Engineer: The target is a type II toxin-antitoxin system RelE/ParE family toxin from the Terrabacteria group: MIVPKSVARDLKKLPRGDIARLFGTLESLASDPRPPGCVKLKTKDLGEYRVRVGSYRILYDIDDGELAVAIIAVKRRAEDTYKK

The starting nanobody, numbered sequentially along its chain, is: EVKLVESGGGLVQPGGSLRLSCAASGSGSRLYIMGWYRQTPGKQRDLVADIFLGVDITYGDSVKGRFTISRDNTKNTVYLQMNSLKPEDTAVYYCYGRGSGGEDYWGQGTQVTVSS

The two are predicted to dock like this:
């Protein structure tokens, strides 16, 4: 699994409990990159796939040839006030 | 529970090198931070180096350029290569980890002594 340094630095700023939950999901993607609830995105500019973790989403690409997952971004859900 | 076991400490002359290892084992041994702290008698533990998510490395100011931290991606093992050692590097070196439950783990420590 590939995590860019920029993504790691963004994650460092989050509350410790949120980091722990996100880390658990990141590790699960390394062994099962298409888990239940993953969504293939229509627009590839934000990555090929998305999974939700609480109020966050993880955007990532899957390289089936290399059997690898590349993390693109971890973002807070923009509509959390209406869709929790 | 995670257990951290350090090795590689010892006595070395100034200018010398040592390599420390720390293996993590036990249930819940997935750690998103691994690293090293050191402590001299009567002082607080100071950060030597750590790795966040296996990619983002931080060094203490006094060891930058002399020490290198690395992590084996296939093992829960972290290494500290210590070069150009000075007497002021003499301390007990502790392995540190932070797990997916947000809990901190500490090893028992390994003594490093730099003396002629």
């Amino acid at each position: 699994m590939i995590v860019p340094k920029s993504v790691a630095r963004d994650l460092k700023k989050l509350p410790r409990g949120d980091i722990a939950r996100l880390f658990g999901t990141l590790e699960s993607l390394a062994s099962d990159p298409r888990p239940p609830g993953c969504v293939k995105l229509k627009t590839k500019d934000l990555g090929e796939y998305r999974v939700r973790v609480g109020s966050y989403r993880i955007l990532y690409d899957i390289d089936d040839g290399e059997l690898a997952v590349a993390i693109i971004a971890v973002k807070r859900r923009a509509e959390d006030t209406y869709k929790k | 529970e995670v257990k951290l076991v350090e090795s590689g400490g010892g006595l070395v002359q100034p200018g010398g090198s040592l390599r420390l290892s720390c293996a993590a084992s036990g249930s819940g041994s997935r750690l998103y931070i691994m690293g090293w702290y050191r402590q001299t008698p009567g002082k607080q533990r100071d950060l030597v180096a750590d790795i966040f998510l296996g990619v983002d490395i931080t060094y203490g100011d006094s060891v930058k350029g002399r020490f290198t931290i690395s992590r084996d991606n296939t093992k829960n093992t972290v290494y500290l290569q210590m070069n150009s050692l000075k007497p002021e590097d003499t301390a007990v070196y502790y392995c540190y980890g932070r797990g997916s439950g947000g809990e901190d783990y500490w090893g028992q420590g390994t003594q490093v002594t730099v003396s002629s």

Analyst: Every structure and outcome here is computed, and none is measured.

Engineer: The first candidate is V55Y in the binder's CDR2, where valine rests against target K5. In what direction, if any, would it move binding?

Analyst: Sharply downward, by prediction, so the starting sequence remains the working design. No credible complex emerges, perhaps because an aromatic ring is too bulky for this spot.

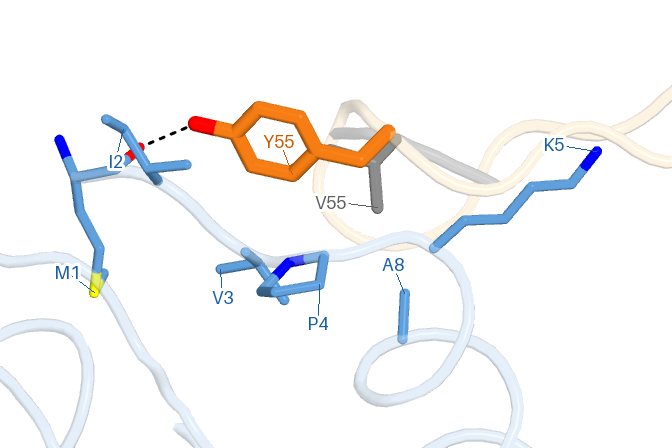
V55Y near target V3, K5 and A8, with the old side chain gray, the new one orange and target residues blue. These views use one predicted model apiece and draw its polar contacts as dashes; the discussion ignores those that don't recur across predictions.

Engineer: Next come F52K and S100Y. Binder F52 lies against target A8, L11, K12 and I19, while S100 in CDR3 meets target F23. Is the pair favourable or unfavourable?

Analyst: Strongly unfavourable in the prediction, and it is dropped. The binder has no dependable placement. Lysine would bring positive charge into a largely hydrophobic patch beside target K12, but either mutation could be responsible.

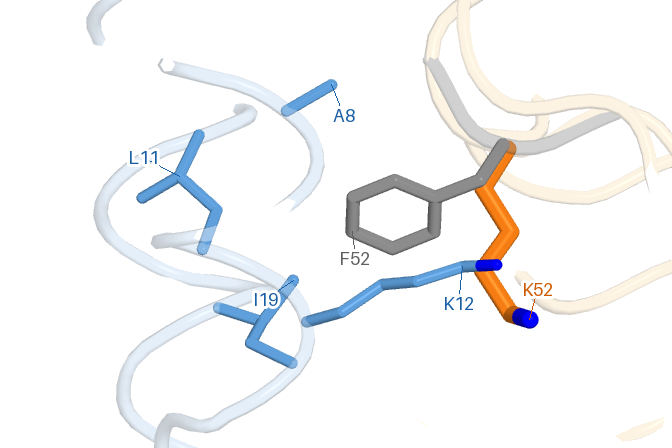
F52K overlaid on the earlier pose, with target A8, L11, K12 and I19.

Engineer: Take F52Y at that same patch, with G102D in CDR3, where the glycine backbone hydrogen-bonds to target R16. Do they undermine the working design?

Analyst: No, predicted binding keeps pace, and neither is adopted. Y52 loses target I19. D102 keeps the backbone bond, adds a salt bridge to R16 and nestles against R16 and A20. A loss and a gain may be cancelling.

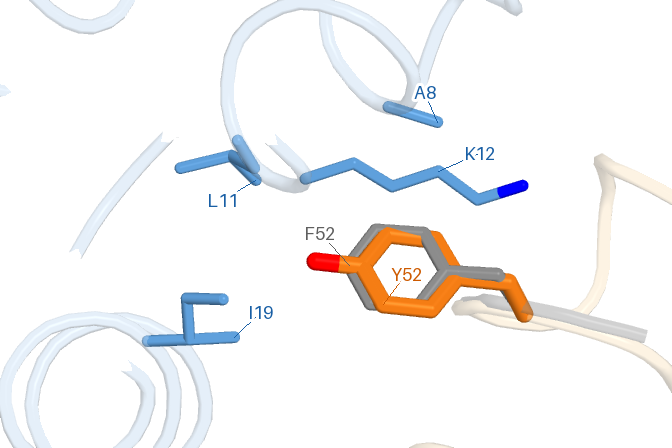
F52Y with target A8, L11, K12 and I19.

Engineer: Binder R30, in CDR1, touches target F23 and forms a salt bridge with E27. Binder T58 hydrogen-bonds to target K12. Tell me what R30S with T58D does to affinity.

Analyst: Predicted affinity is about unchanged, so the working design stays. S30 still meets F23 and hydrogen-bonds to E27, while D58 hardly reaches K12. Neither the original bridge nor the threonine's bond seems indispensable.

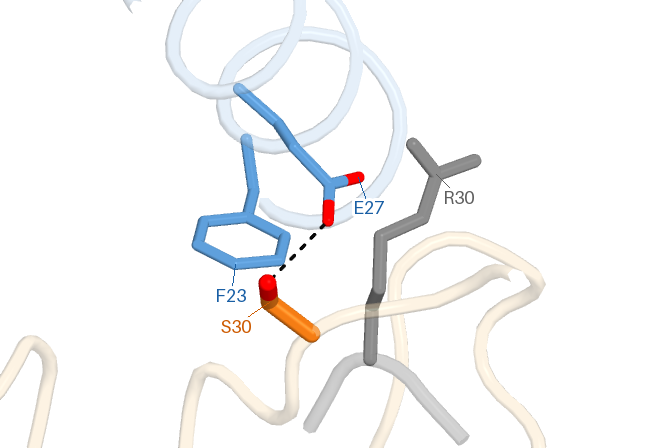
R30S with target F23 and E27.

Engineer: Binder R98 in CDR3 leans on target R16, positive charge beside positive charge. Which way would R98W move binding?

Analyst: Downward, as modelled, so R98 stays. Tryptophan contacts target R16, I19 and A20, but binder Y32 loses I19 and A20, and binder R30 loses F23. Despite new contacts elsewhere, the large ring seems to displace useful packing.

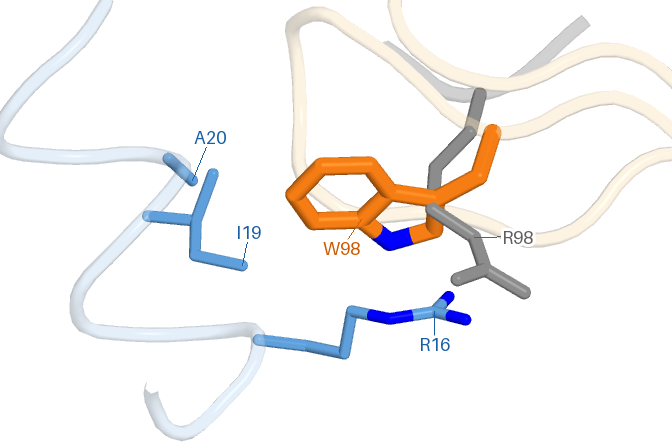
R98W with target R16, I19 and A20.

Engineer: Now L31F and D56I. Binder L31 only grazes target F23, and D56 forms a salt bridge with target K12. Are they favourable or unfavourable?

Analyst: Favourable by prediction, and both enter the working design. F31 still only grazes F23, while I56 gives up the bridge and settles against target A8 and R9. Nonpolar packing on this helix may be worth more than an exposed ion pair, though the two mutations' contributions cannot be separated.

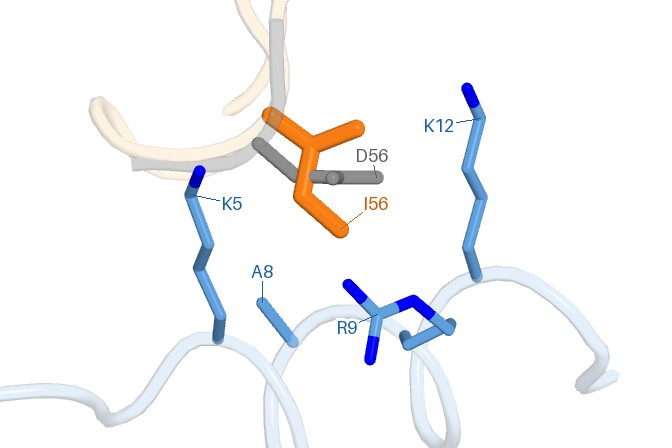
D56I with target K5, A8, R9 and K12.

Engineer: Consider G102D alone, again replacing the glycine whose backbone bonds to target R16. Does it undermine what the working design does well?

Analyst: No, it builds on it, improving predicted binding, and is carried forward. Aspartate retains the backbone bond, pairs with R16's charge and packs against target R16 and A20. That suggests F52Y offset its benefit earlier, although the surrounding design has also changed.

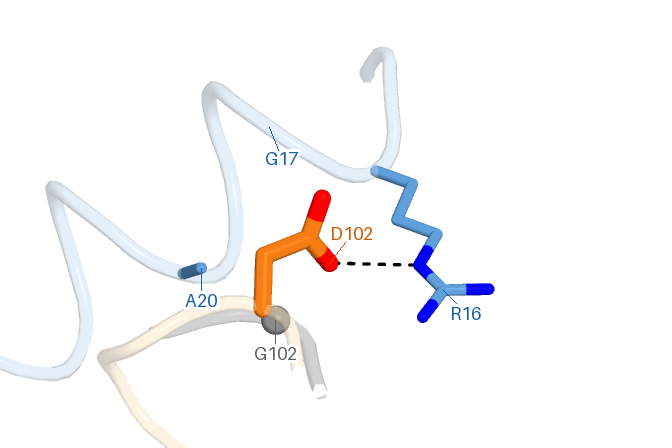
G102D with target R16, G17 and A20.

Engineer: Binder Y32 covers target I19, A20 and F23, and S100 now skims A20, R21, F23 and G24. What does Y32Q with S100L do to affinity?

Analyst: It greatly lowers predicted affinity, and both are discarded. No reliable arrangement is found. Glutamine may cover that hydrophobic face poorly, or leucine may crowd the helix.

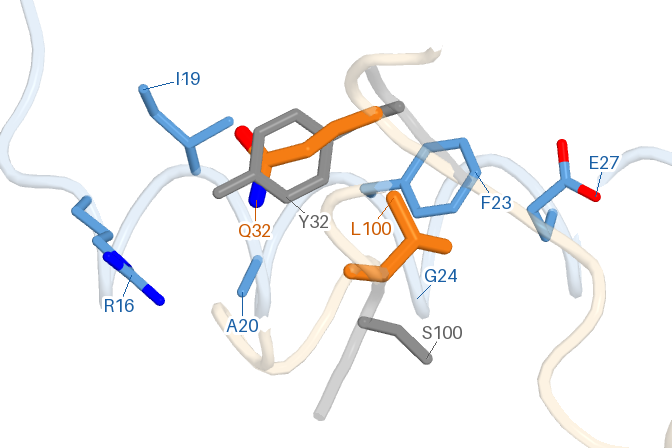
Y32Q and S100L overlaid on the earlier pose, with target I19, A20, F23 and G24.

Engineer: The next candidate combines V55I and G101D. Binder V55 now just brushes target V3, K5 and A8, and G101 has no consistent target contact. Where would they move binding?

Analyst: Upward in the prediction, and both join the working design. I55 packs against all three residues, although binder L53 loses target L11. Isoleucine's extra carbon plausibly fills a small gap. D101 makes no lasting contact, but its charge could help near this basic target, so the credit is unresolved.

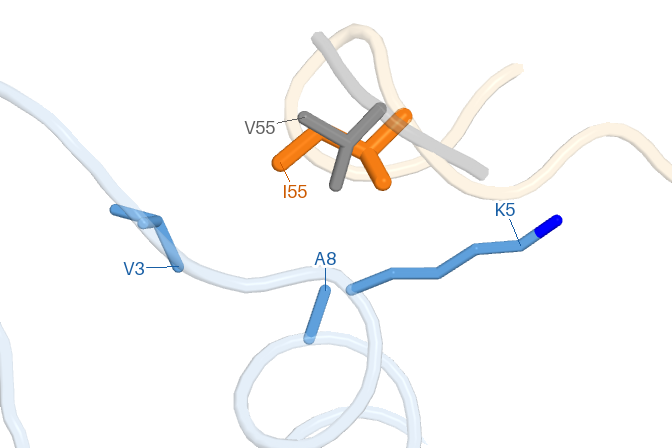
V55I with target V3, K5 and A8.

Engineer: Binder I56 currently sits against target K5, A8 and K12. State whether I56G is favourable or unfavourable.

Analyst: Unfavourable, as computed, so isoleucine stays. Glycine scarcely reaches K12, and neighbouring binder I55 loses target V3 and A8. Binder D50 and T58 gain polar contacts with K12, apparently without compensating. I56 seems to supply packing and steady its neighbour.

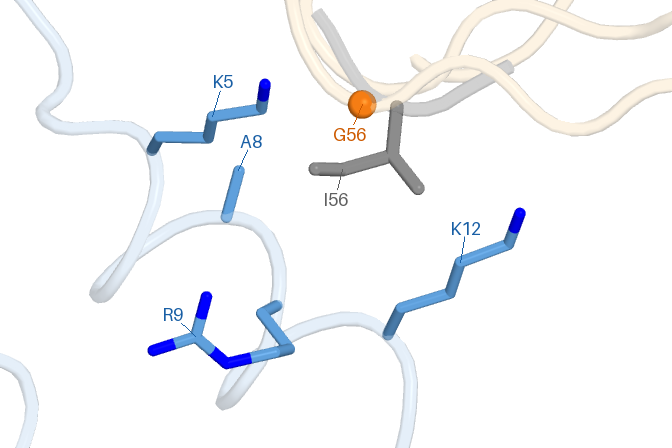
I56G with target K5, A8, R9 and K12.

Engineer: Binder G99 in CDR3 makes only faint contact with target A20 and F23. Does G99Y undermine the working design?

Analyst: Yes, predicted binding weakens, and glycine is kept. Tyrosine merely brushes A20, while binder R30 trades its packing and salt bridge with target E27 for a backbone hydrogen bond. The added side chain seems to shift the fit without gaining a grip.

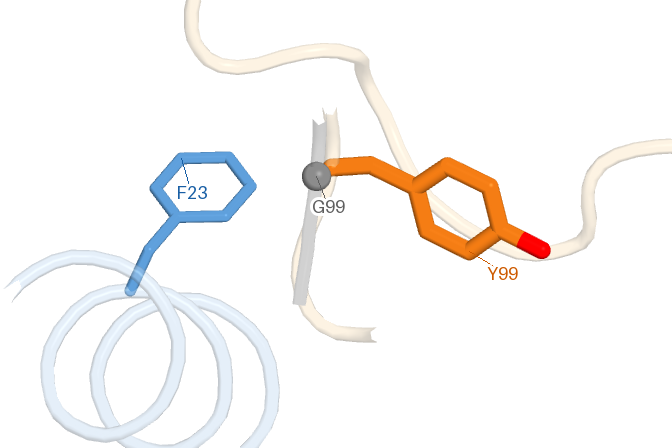
G99Y with target F23.

Engineer: Tell me what G99I does to affinity, replacing that same glycine near target A20 and F23.

Analyst: It lowers predicted affinity drastically and is set aside. The complex cannot be modelled with confidence. Since the larger tyrosine does less harm, size alone is no explanation. The loop may need a backbone shape that glycine allows and branched isoleucine especially resists.

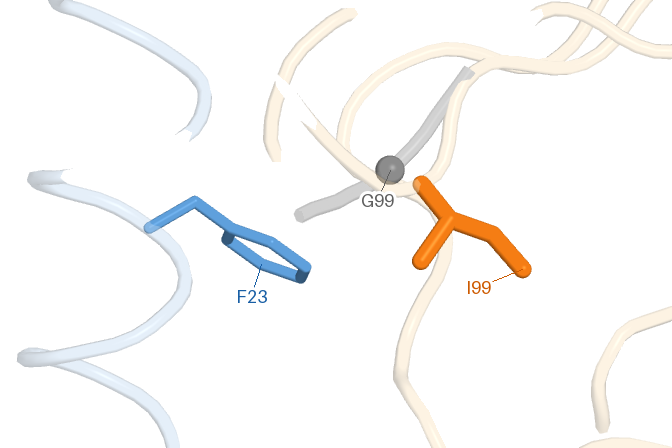
G99I overlaid on the earlier pose, with target F23.

Engineer: Binder I55 fits against target V3, K5 and A8. In what direction would I55F move binding?

Analyst: Far downward, by prediction, so I55 remains. As with tyrosine here, no convincing pose appears. Phenylalanine has no hydroxyl, so the shared ring looks like the problem, and the site probably suits a compact aliphatic side chain.

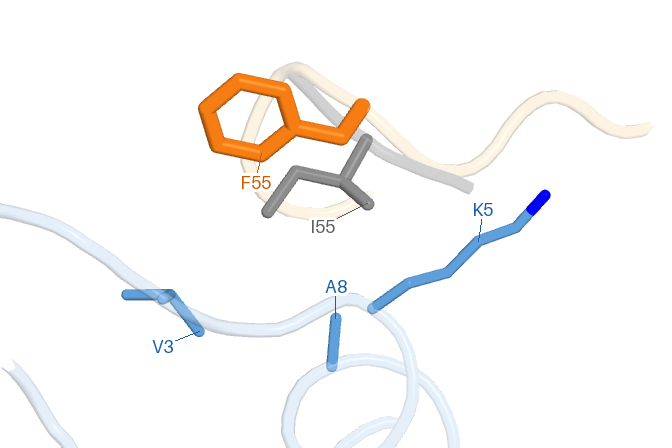
I55F overlaid on the earlier pose, with target V3, K5 and A8.

Engineer: Binder R30 bridges to target E27, and D102 holds target R16 through both backbone and side chain. Is R30G with D102E favourable or unfavourable?

Analyst: Unfavourable in the model, and neither is kept. G30 offers E27 only a backbone hydrogen bond. E102 lies against target G17 and A20 and loses both bonds to R16. Glutamate may be too long for that geometry, though the missing binder arginine could also contribute.

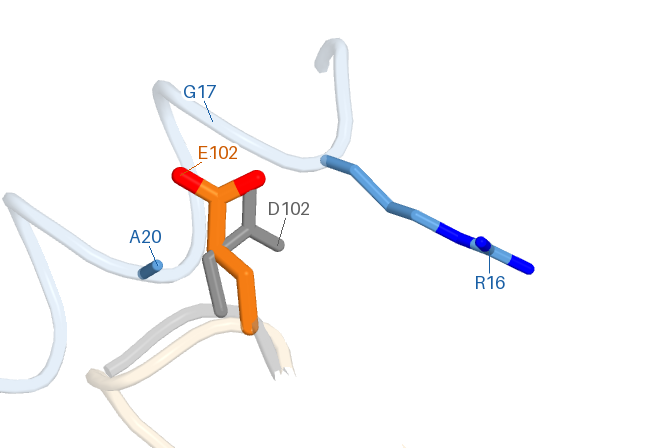
D102E with target R16, G17 and A20.

Engineer: Now R30Y and R98K, replacing the binder arginines that pair with target E27 and lean on target R16. Do they undermine the working design?

Analyst: Yes, predicted binding falls steeply, and both arginines stay. Y30 packs against target F23 and E27 with no salt bridge. K98 keeps the repulsive charge near R16 but loses the packing, and binder D102 and D104 both lose their bonds to R16. R98 may help organize that cluster, though this pair cannot establish it.

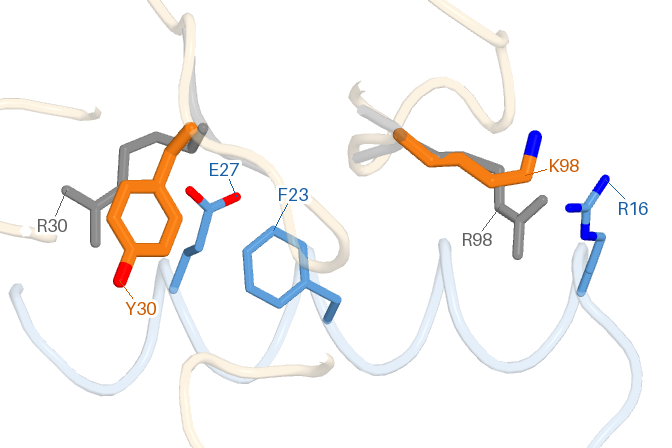
R30Y and R98K with target R16, F23 and E27.

Engineer: Binder F31 has only a glancing contact with target F23. What does F31I do to affinity?

Analyst: It lowers predicted affinity, so F31 is retained. Isoleucine touches F23 just as lightly, and binder S100 even gains packing there. The contacts do not explain the loss; phenylalanine might support the shape of CDR1.

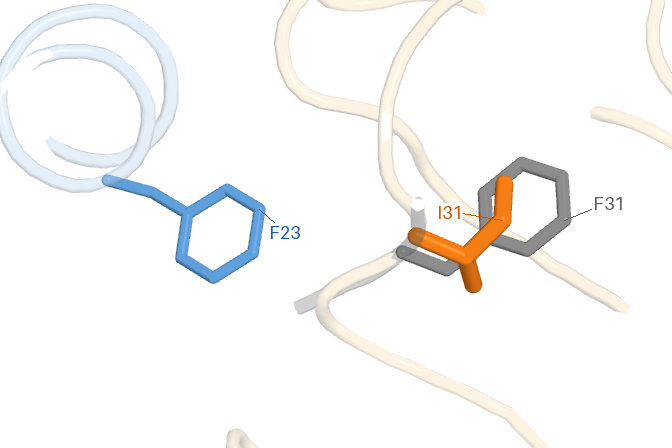
F31I with target F23.

Engineer: Binder Y32 lies over target I19, A20 and F23, and I56 against K5, A8 and K12. Which way would Y32S with I56T move binding?

Analyst: Steeply downward, as predicted, leaving the working design unchanged. No trustworthy pose results. Both mutations put smaller, polar side chains where there was nonpolar packing, so either or both could explain it.

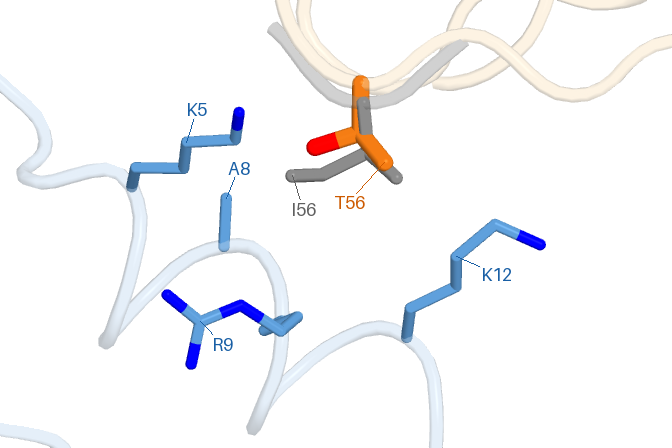
I56T overlaid on the earlier pose, with target K5, A8, R9 and K12.

Engineer: Take I56Q, at that same contact with target K5, A8 and K12, together with D104E, where the binder's aspartate bridges to target R16. Are they favourable or unfavourable?

Analyst: Strongly unfavourable by prediction, and they are dropped. E104 keeps the bridge, but Q56 only skims target K5, R9 and K12, while binder T58 gains a hydrogen bond to K12. Lost packing at 56 is the likelier cause, given the glycine result, although D104E is never tested alone.

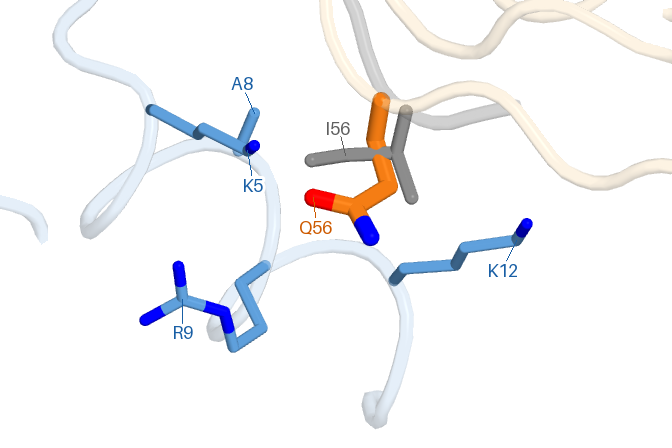
I56Q with target K5, A8, R9 and K12.

Engineer: Which design is best overall?

Analyst: The ninth candidate, carrying L31F, V55I, D56I, G101D and G102D. It is predicted to bind far better than the start, with a confidently modelled interface: EVKLVESGGGLVQPGGSLRLSCAASGSGSRFYIMGWYRQTPGKQRDLVADIFLGIIITYGDSVKGRFTISRDNTKNTVYLQMNSLKPEDTAVYYCYGRGSDDEDYWGQGTQVTVSS

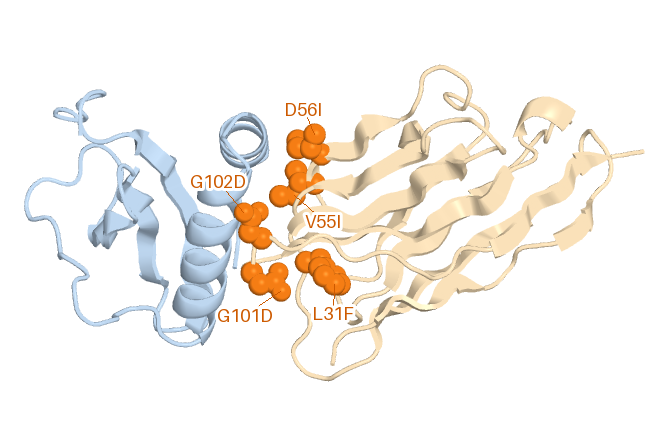
The whole final complex, with the target pale blue, the binder pale orange and side chains that differ from the start as orange spheres.

Engineer: What does this target want from a binder?

Analyst: The predictions favour hydrophobic coverage of its two helices, with acidic partners for its R16. Binder Y32, F52 and L53 cover target A8, L11, I19, A20 and F23 between them. Isoleucines at binder 55 and 56 extend the packing over target V3, K5, A8 and K12. Aspartates at binder 102 and 104 engage R16, with R98 alongside despite its charge. Binder F31 and G99 are preferred even though they hardly touch the target, whereas R30's bridge to target E27 looks more negotiable.

The predictions argue against aromatic rings at binder 55, tryptophan at 98, bulky side chains at 99 and stripping the side chain from 56. Less certainly, because those mutations come in pairs, they discourage small or flexible polar residues at 32 and 56, lysine at 52 or 98, and glutamate at 102.